Mutating a minibinder against a Streptomyces NTF2 family protein

The target is a nuclear transport factor 2 family protein from Streptomyces longispororuber.

Target sequence: MALQPASRRPDVPSPSPPVALISRYCRTMDRREFERGWARDYFTDDVRTVTPIGASDGIDALDDTGEALGRYARTQHIDSDVLVDVRADAATATASWNALMTHVHHAATLRQRGEDTEPLFVVGGYYEAELRRTPAGWRISHLSVRALWTTGQPPELPPEARSAYSGHR

Starting binder: QDNLEEFEEEIKKVLKKFERKQKADIIKKYDKGKGDEKELKKEIKKYKKEFKRLKNILKFALI

Folding the sequences together gives this model.
Amino acid sequence: MALQPASRRPDVPSPSPPVALISRYCRTMDRREFERGWARDYFTDDVRTVTPIGASDGIDALDDTGEALGRYARTQHIDSDVLVDVRADAATATASWNALMTHVHHAATLRQRGEDTEPLFVVGGYYEAELRRTPAGWRISHLSVRALWTTGQPPELPPEARSAYSGHR
Amino acid sequence: QDNLEEFEEEIKKVLKKFERKQKADIIKKYDKGKGDEKELKKEIKKYKKEFKRLKNILKFALI
């Protein structure tokens, strides 16, 4: 006698587990899938992000991700050793992982820099996140990254910053 | 590790210099008698929005 499995509701997506959420976020970035509202698939409205050079509050800060990554021809964010701890309330979690964050410069950038220029900028990073469960699934409410090591040259500063820096002479 | 901290501090210095220069430029425009308080507030708001955007671009471009 075979038991009939419960009928799936194809029009209601299943909540994503925290590991899958983190992986899809990195794929969205590297595939440049930044349609309007993309960040709401991954982050809470009140998300705080912390990077080596500063922090931002609120999901609107993520709107600049596309322009930031567009400074490179390609990027690849590889996450590994992901640990997740879902708390007893089943509504909050923490996660941590190592990341290998590879950025490939535009050909124009490399030509401007000259021969024997390193084509990659690579960051070995360590991420920590806090997550909350929402009716739509898990969302990141705090994301921090530490740069453990880097190799290669970062992108050129935006023109606005270069003008201010050079004018200091 | 020490090189990483030096790199991070250099970016912070560049951002701070950018902020100071843009603020000074806005104030200079106002002092030349071409604006009133309403126009100055508008320019400061525009500048703060652009500076926030620049900071976010740099934060995410390095990770």
């Amino acid at each position: 006698m075979a038991l009939q499995p419960a009928s799936r509701r194809p029009d209601v997506p299943s909540p994503s587990p925290p590991v899958a959420l983190i992986s899809r976020y990195c794929r969205t970035m590297d595939r440049r899938e930044f349609e309007r509202g993309w960040a709401r698939d991954y982050f809470t409205d009140d998300v705080r992000t912390v990077t080596p050079i500063g922090a931002s509050d609120g999901i609107d800060a993520l709107d600049d991700t596309g322009e930031a990554l567009g400074r490179y021809a390609r990027t690849q964010h590889i996450d590994s050793d992901v640990l997740v701890d879902v708390r007893a309330d089943a509504a909050t979690a923490t996660a941590s992982w190592n990341a290998l964050m590879t950025h490939v410069h535009h050909a124009a950038t490399l030509r401007q820099r000259g021969e024997d220029t390193e084509p990659l900028f690579v960051v070995g990073g360590y991420y920590e996140a806090e997550l909350r469960r929402t009716p739509a699934g898990w969302r990141i409410s705090h994301l921090s990254v530490r740069a453990l090591w880097t190799t290669g040259q970062p992108p050129e500063l935006p023109p606005e910053a270069r003008s201010a820096y050079s004018g200091h002479r | 590790q020490d090189n990483l901290e030096e790199f991070e501090e250099e970016i912070k210095k560049v951002l701070k210099k950018f902020e100071r220069k843009q603020k000074a430029d806005i104030i200079k425009k106002y002092d030349k008698g071409k604006g009133d308080e309403k126009e100055l507030k508008k320019e400061i708001k525009k500048y703060k929005k652009e500076f926030k955007r620049l900071k976010n671009i740099l934060k995410f471009a390095l990770i």

Every structure and binding outcome here comes from computation rather than experiment.

The first variant combines E8D, R53S and F60M. Binder E8 rests on target P52, R53 forms salt bridges with target E67 and E160, and F60 lies against target L62. When you put these into the binder, predicted affinity falls. No reliable binding mode emerges, so the lost salt bridges are only a suspect.

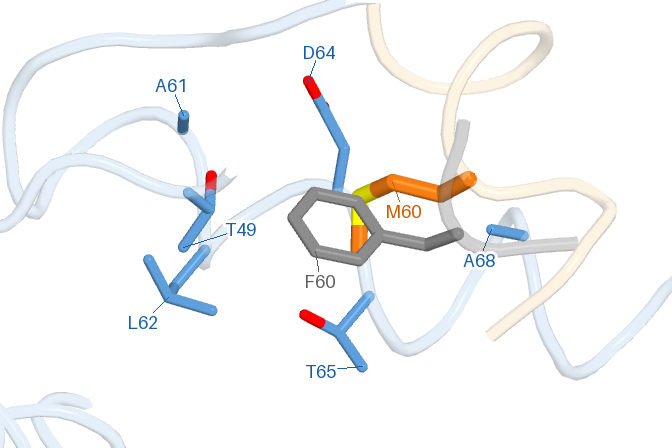
F60M near target A61, L62 and D64, with the old side chain gray, the new one orange and target residues blue. Here and below, any dashes link polar atoms that lie close in one sampled model; a bond that most other predictions lack is treated as absent in the text.

Next come F7I, E8R, F18M and N56H. Binder F7 and E8 touch target P154 and P52, F18 covers target E160, A161 and A164, and N56 hydrogen-bonds to target S56 and D64. As a result, much predicted affinity is lost. The binder's placement is again too uncertain to reveal why.

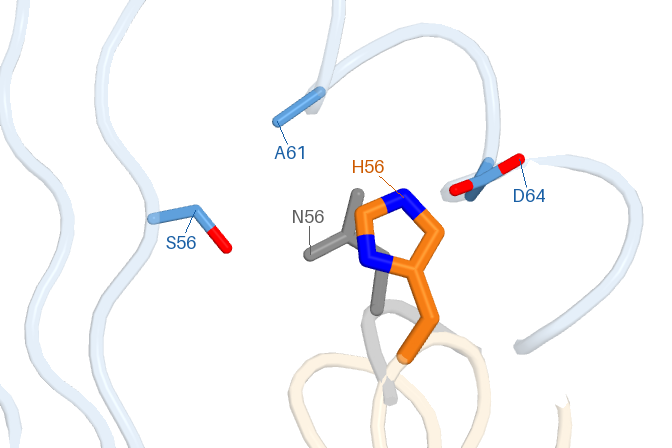
N56H beside target S56, A61 and D64.

E10D, F18W and L62F alter the binder's hydrogen bond to target Y165, its contact around target A161, and a leucine against target I53, F121 and P155. Swap these in and the binder is modelled as weaker. D10 loses the bond, W18 bonds to the target E160 backbone, and F62 shifts toward target V123 and A147. Aspartate may be too short, or the rings too bulky.

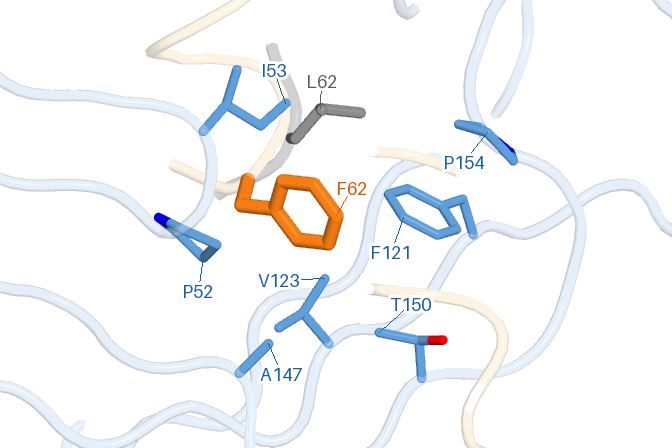
L62F among target P52, I53, V123 and A147.

The next variant carries K12I, L15I, I57N and I63F. Binder K12 touches target I53, which L15 grazes. I57 lies on target D64, E67 and A68, and I63 meets target M101 and V145 while its backbone bonds to H77 and H103. With these, predicted affinity falls. N57 bonds to target R71, and F63 spreads over more surface but loses the H103 bond, perhaps because the ring displaces the binder's terminus.

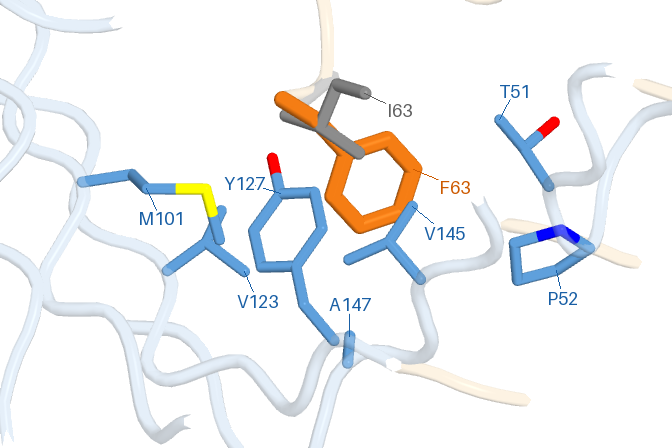
I63F among target T51, M101, V123 and V145.

Now take E8K, K17R and K59M. Binder E8 sits on target P52, K17 brushes the region of target Y165, and K59 lies along target T51 to S56, bonding to A55 and S56. Predicted affinity is gained, making this the best design so far. K8 adds target I53, R17 settles on Y165, and M59 follows the strand without those bonds. Nonpolar packing may suit the strand better than a charge, though the credit is shared.

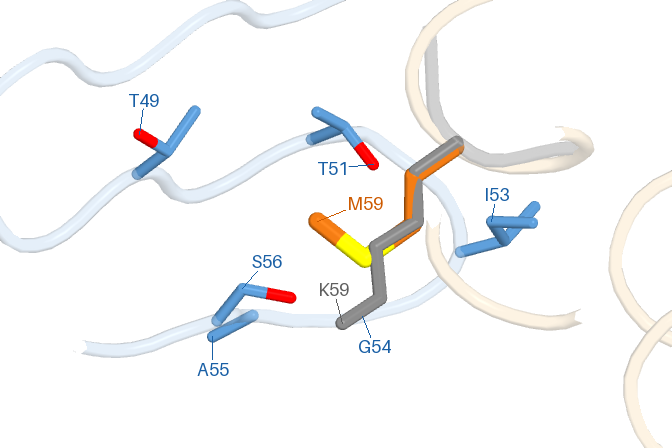
K59M along target T51, I53, G54, A55 and S56.

On this new background come K12E, M59Q and I63M. Binder K12 now has no lasting contact, M59 lines the strand, and I63 touches target T51 and V145. The binder is predicted to bind much like the best design so far, which stays. Q59 bonds to target G54, A55 and S56, and M63 reaches target Y127, without evident benefit.

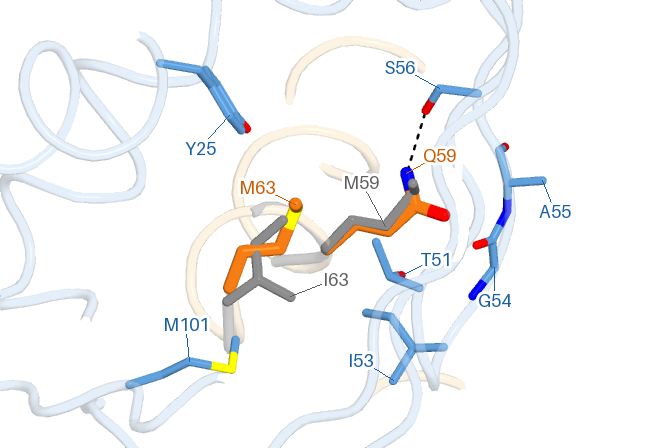
I63M and M59Q near target Y25, T51, S56 and M101.

Q1M, R17K, L58I and M59Q change the binder's free first residue and its contacts with target Y165, P158 and the strand, respectively. Computed affinity holds, and none is kept. K17 stays on Y165, I58 adds target I53 and L157, and Q59 bonds to target T51 and S56. Binder L62 loses target I53, so gains and losses may cancel.

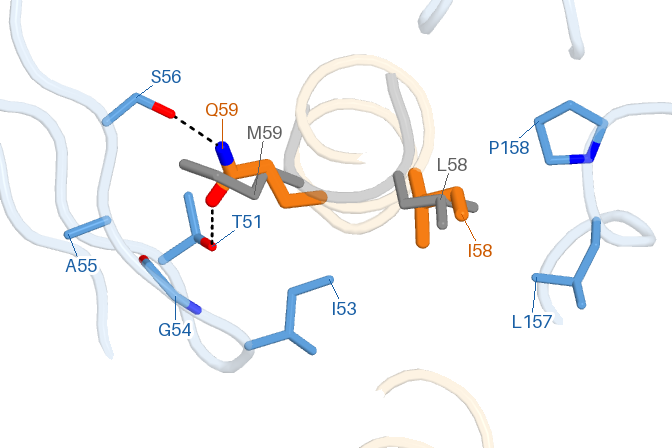
M59Q and L58I near target T51, I53, S56 and P158.

Then come N3D, R53N and N56Q. Binder N3 grazes target Q153, R53 pairs with target E67, and N56 bonds to target S56 and D64. As a result, predicted affinity is lost. D3 makes no lasting contact and Q56 preserves the bonds, while N53 gives up the salt bridge, the likeliest cost beside this acidic helix.

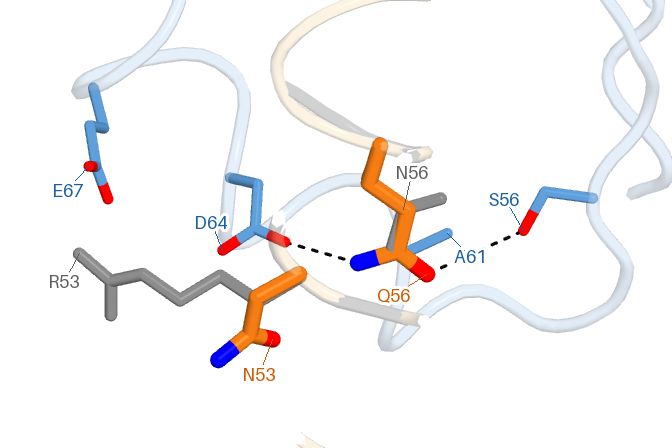
N56Q and R53N beside target S56, D64 and E67.

In K52Y, M59N and F60L, binder K52 only brushes target D64, M59 lines the strand, and F60 touches target T49, A61 and L62. Swap these in and modelled binding matches the best design so far, which stands. Y52 makes no stable contact, N59 bonds to target T51 and A55, and L60 moves to target D64 and T65. The new contacts seem to compensate for the old.

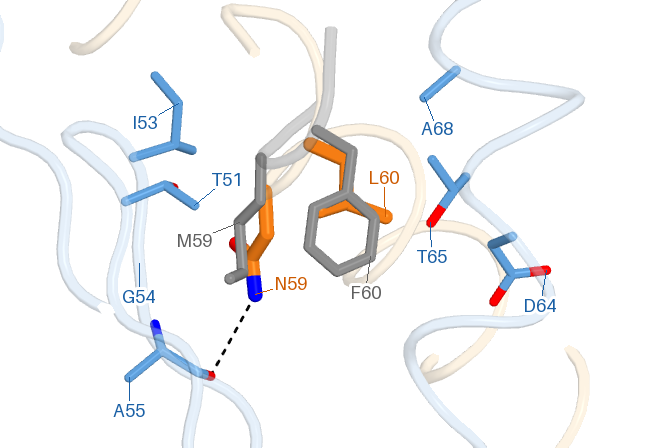
M59N and F60L near target T51, A55, D64 and T65.

Next are N3I, K21F and A61V. Binder N3 and K21 skim target Q153 and A164, while binder A61 rests on target A68 and bonds through its backbone to Y72. Predicted affinity holds, so these are set aside. I3 reaches target P154, F21 finds no partner, and V61 adds target P155. The site apparently has room for valine.

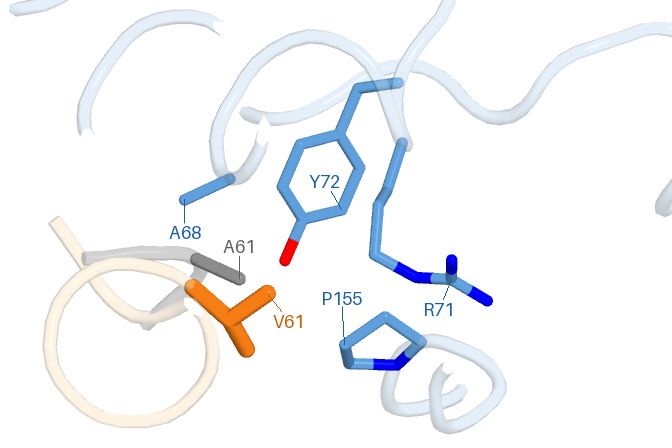
A61V among target A68, R71, Y72 and P155.

R17K, L58M, M59Q and I63M revisit the binder's contacts with target Y165, P158, the strand and V145, respectively. Predicted affinity is neither gained nor lost, and nothing carries forward. K17 and M58 keep their partners, Q59 bonds to the strand, and M63 again reaches target Y127. Similar-sized side chains seem tolerated here.

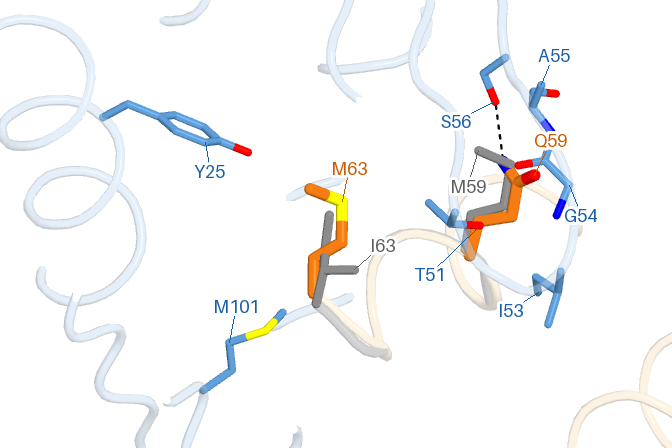
I63M and M59Q near target Y25, T51, A55 and M101.

With R17M, N56L and M59I, the binder residues replaced touch target Y165, bond to target S56 and D64, and line the strand. The binder ends up weaker in the prediction. M17 adds target H168, L56 cannot form the side-chain hydrogen bonds, and I59 no longer reaches target A55 or S56. Leaving S56 and D64 without their partner is a plausible cost.

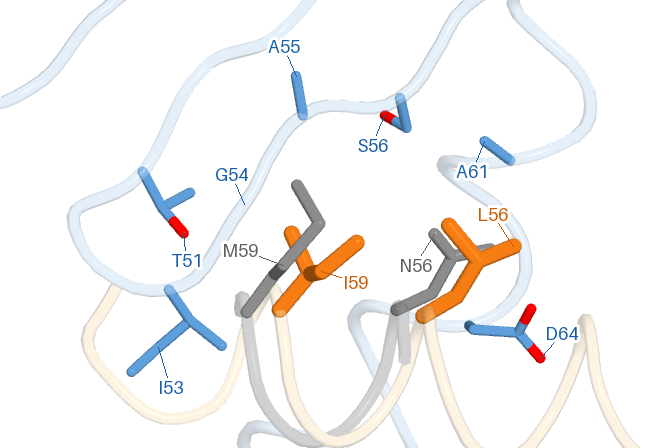
M59I and N56L near target I53, S56 and D64.

Now consider V14T, R53I and L58F. Binder V14 touches target L157, A161 and Y165, R53 pairs with target E67, and L58 rests on target P158. When you put these in, computed affinity falls. T14 hardly reaches the target, F58 adds L157, and I53 of the binder lies against target D64 with no salt bridge. Losing arginine again looks costly, though it is never changed alone.

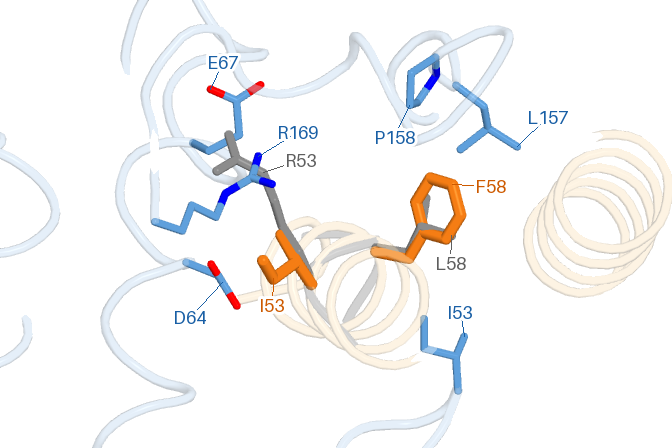
L58F and R53I near target D64, E67, L157 and P158.

V14G, L58I and I63M change that same valine and leucine, plus the binder's terminal isoleucine on target T51 and V145. Predicted affinity is gained, and this becomes the best design so far. G14 makes little contact, but I58 adds target I53, M63 extends to target T49, Y127 and L143, and binder R17 bonds to the target A161 backbone. L58I and I63M each appeared earlier without a gain, so they may need each other or the room glycine leaves.

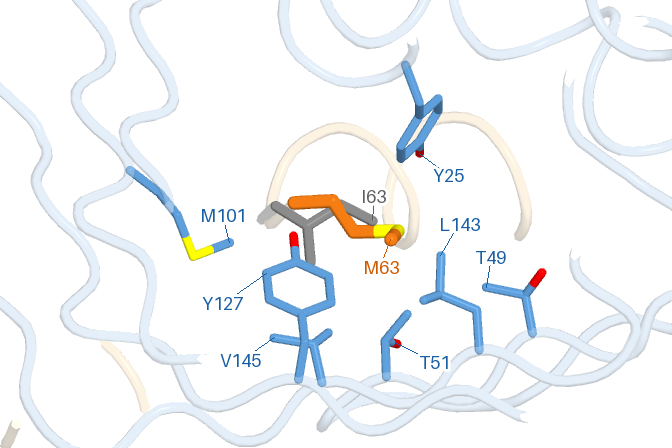
I63M among target T49, Y127, L143 and V145.

From there come L4M, E10G and E50R. Binder L4 touches target T150, E10 touches target L157, and E50 sits near the like charge of target E160. Swap these in and the binder is predicted to be weaker. M4 keeps T150, G10 largely lets go, and R50 finds no partner. Binder N3 and R17 lose bonds to the target backbone, perhaps because glycine loosens the first helix.

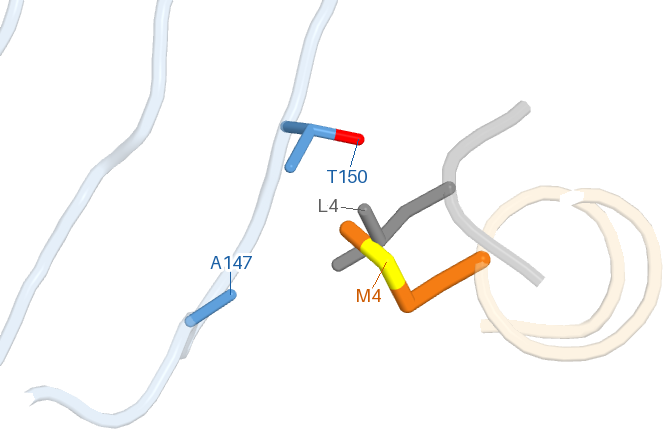
L4M beside target A147 and T150.

E50D, I57A and L62V shorten binder residues lying near target E160, on target E67 and A68, and on target I53 and F121. Modelled affinity holds, and the best design so far stays. D50 has no steady contact, A57 keeps E67, and V62 keeps both partners. Full bulk seems unnecessary here, unless reduced repulsion masks a loss.

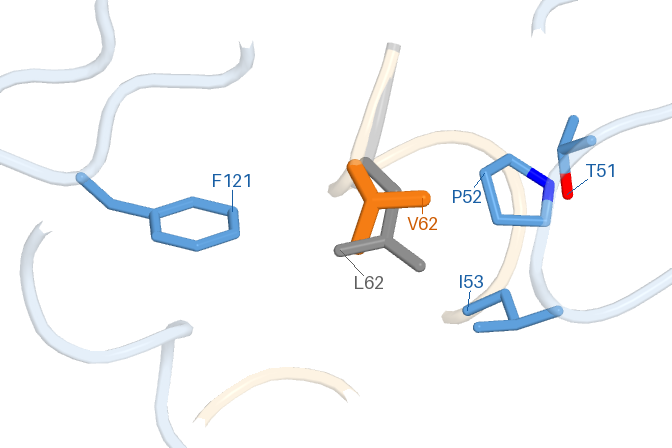
L62V among target T51, P52, I53 and F121.

Next come F7Y, I11G, K55F and M59Q. Binder F7 lies on target P154, P155 and L157, I11 touches target I53, K55 bonds to the target A55 backbone, and M59 lines the strand. Predicted affinity is gained, and all of these carry forward. G11 gives up target I53, Y7 reaches it, F55 covers target I53 to A55, and Q59 bonds to target T51 and S56. Earlier variants with Q59 gained nothing, so the aromatic packing, perhaps helped by the vacated space, is a likely contributor.

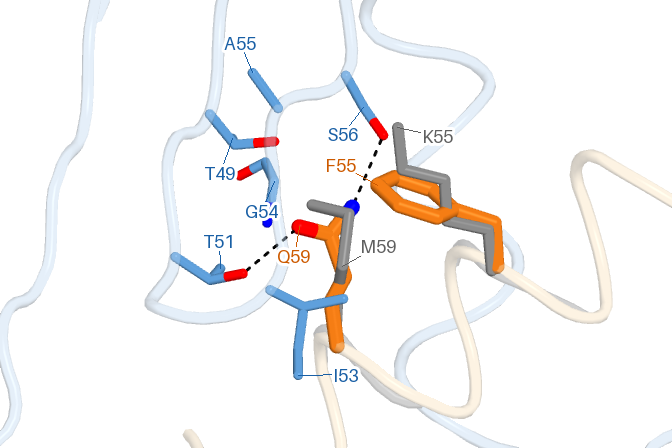
M59Q and K55F along target T51, I53, A55 and S56.

N3Q, Y7A and R17N replace binder residues that bond to the target G152 backbone, pack against target I53, P154 and L157, and bond to the target A161 backbone. The binder ends up far weaker in the model. Both bonds vanish and A7 retains only P154, which suggests that the first helix depends on its hold along this loop.

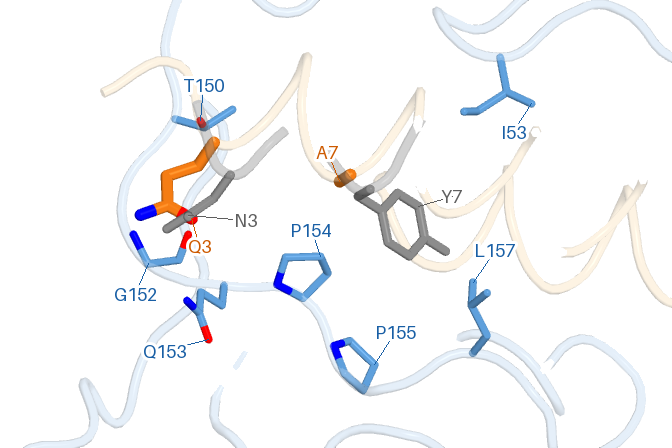
Y7A and N3Q near target I53, G152, P154 and L157.

The best design overall carries F7Y, E8K, I11G, V14G, K17R, K55F, L58I, K59Q and I63M. It has a confidently modelled interface and is predicted to bind far better than the start.

Final binder: QDNLEEYKEEGKKGLKRFERKQKADIIKKYDKGKGDEKELKKEIKKYKKEFKRLFNIIQFALM

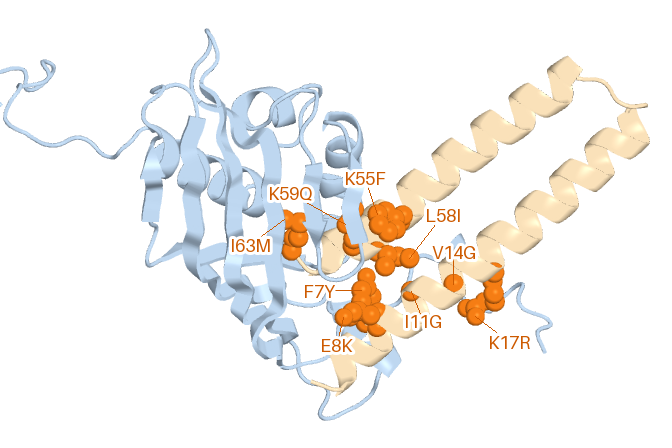
The final complex, with the target pale blue, the binder pale orange and changed side chains as orange spheres.

For this target, the predictions favor nonpolar packing around target I53 and the P154 to P158 loop, supplied by aromatics at binder 7 and 55 and aliphatic side chains at 58 and 62. Glycines at 11 and 14 accompany that arrangement, though neither is tested alone. The binder's terminus suits methionine at 63, with its backbone bonded to target H77 and H103.

Around this packing, they favor arginine at binder 53 for target E67 and E160, asparagine at 56 for target S56 and D64, and glutamine or methionine at 59 along the strand. N3 and a long basic residue at 17 appear to secure the first helix. They argue against removing the charge at 53, shrinking 7 and 17 together, shortening E10, or placing phenylalanine at 58, 62 or 63, although each warning comes from variants with several mutations.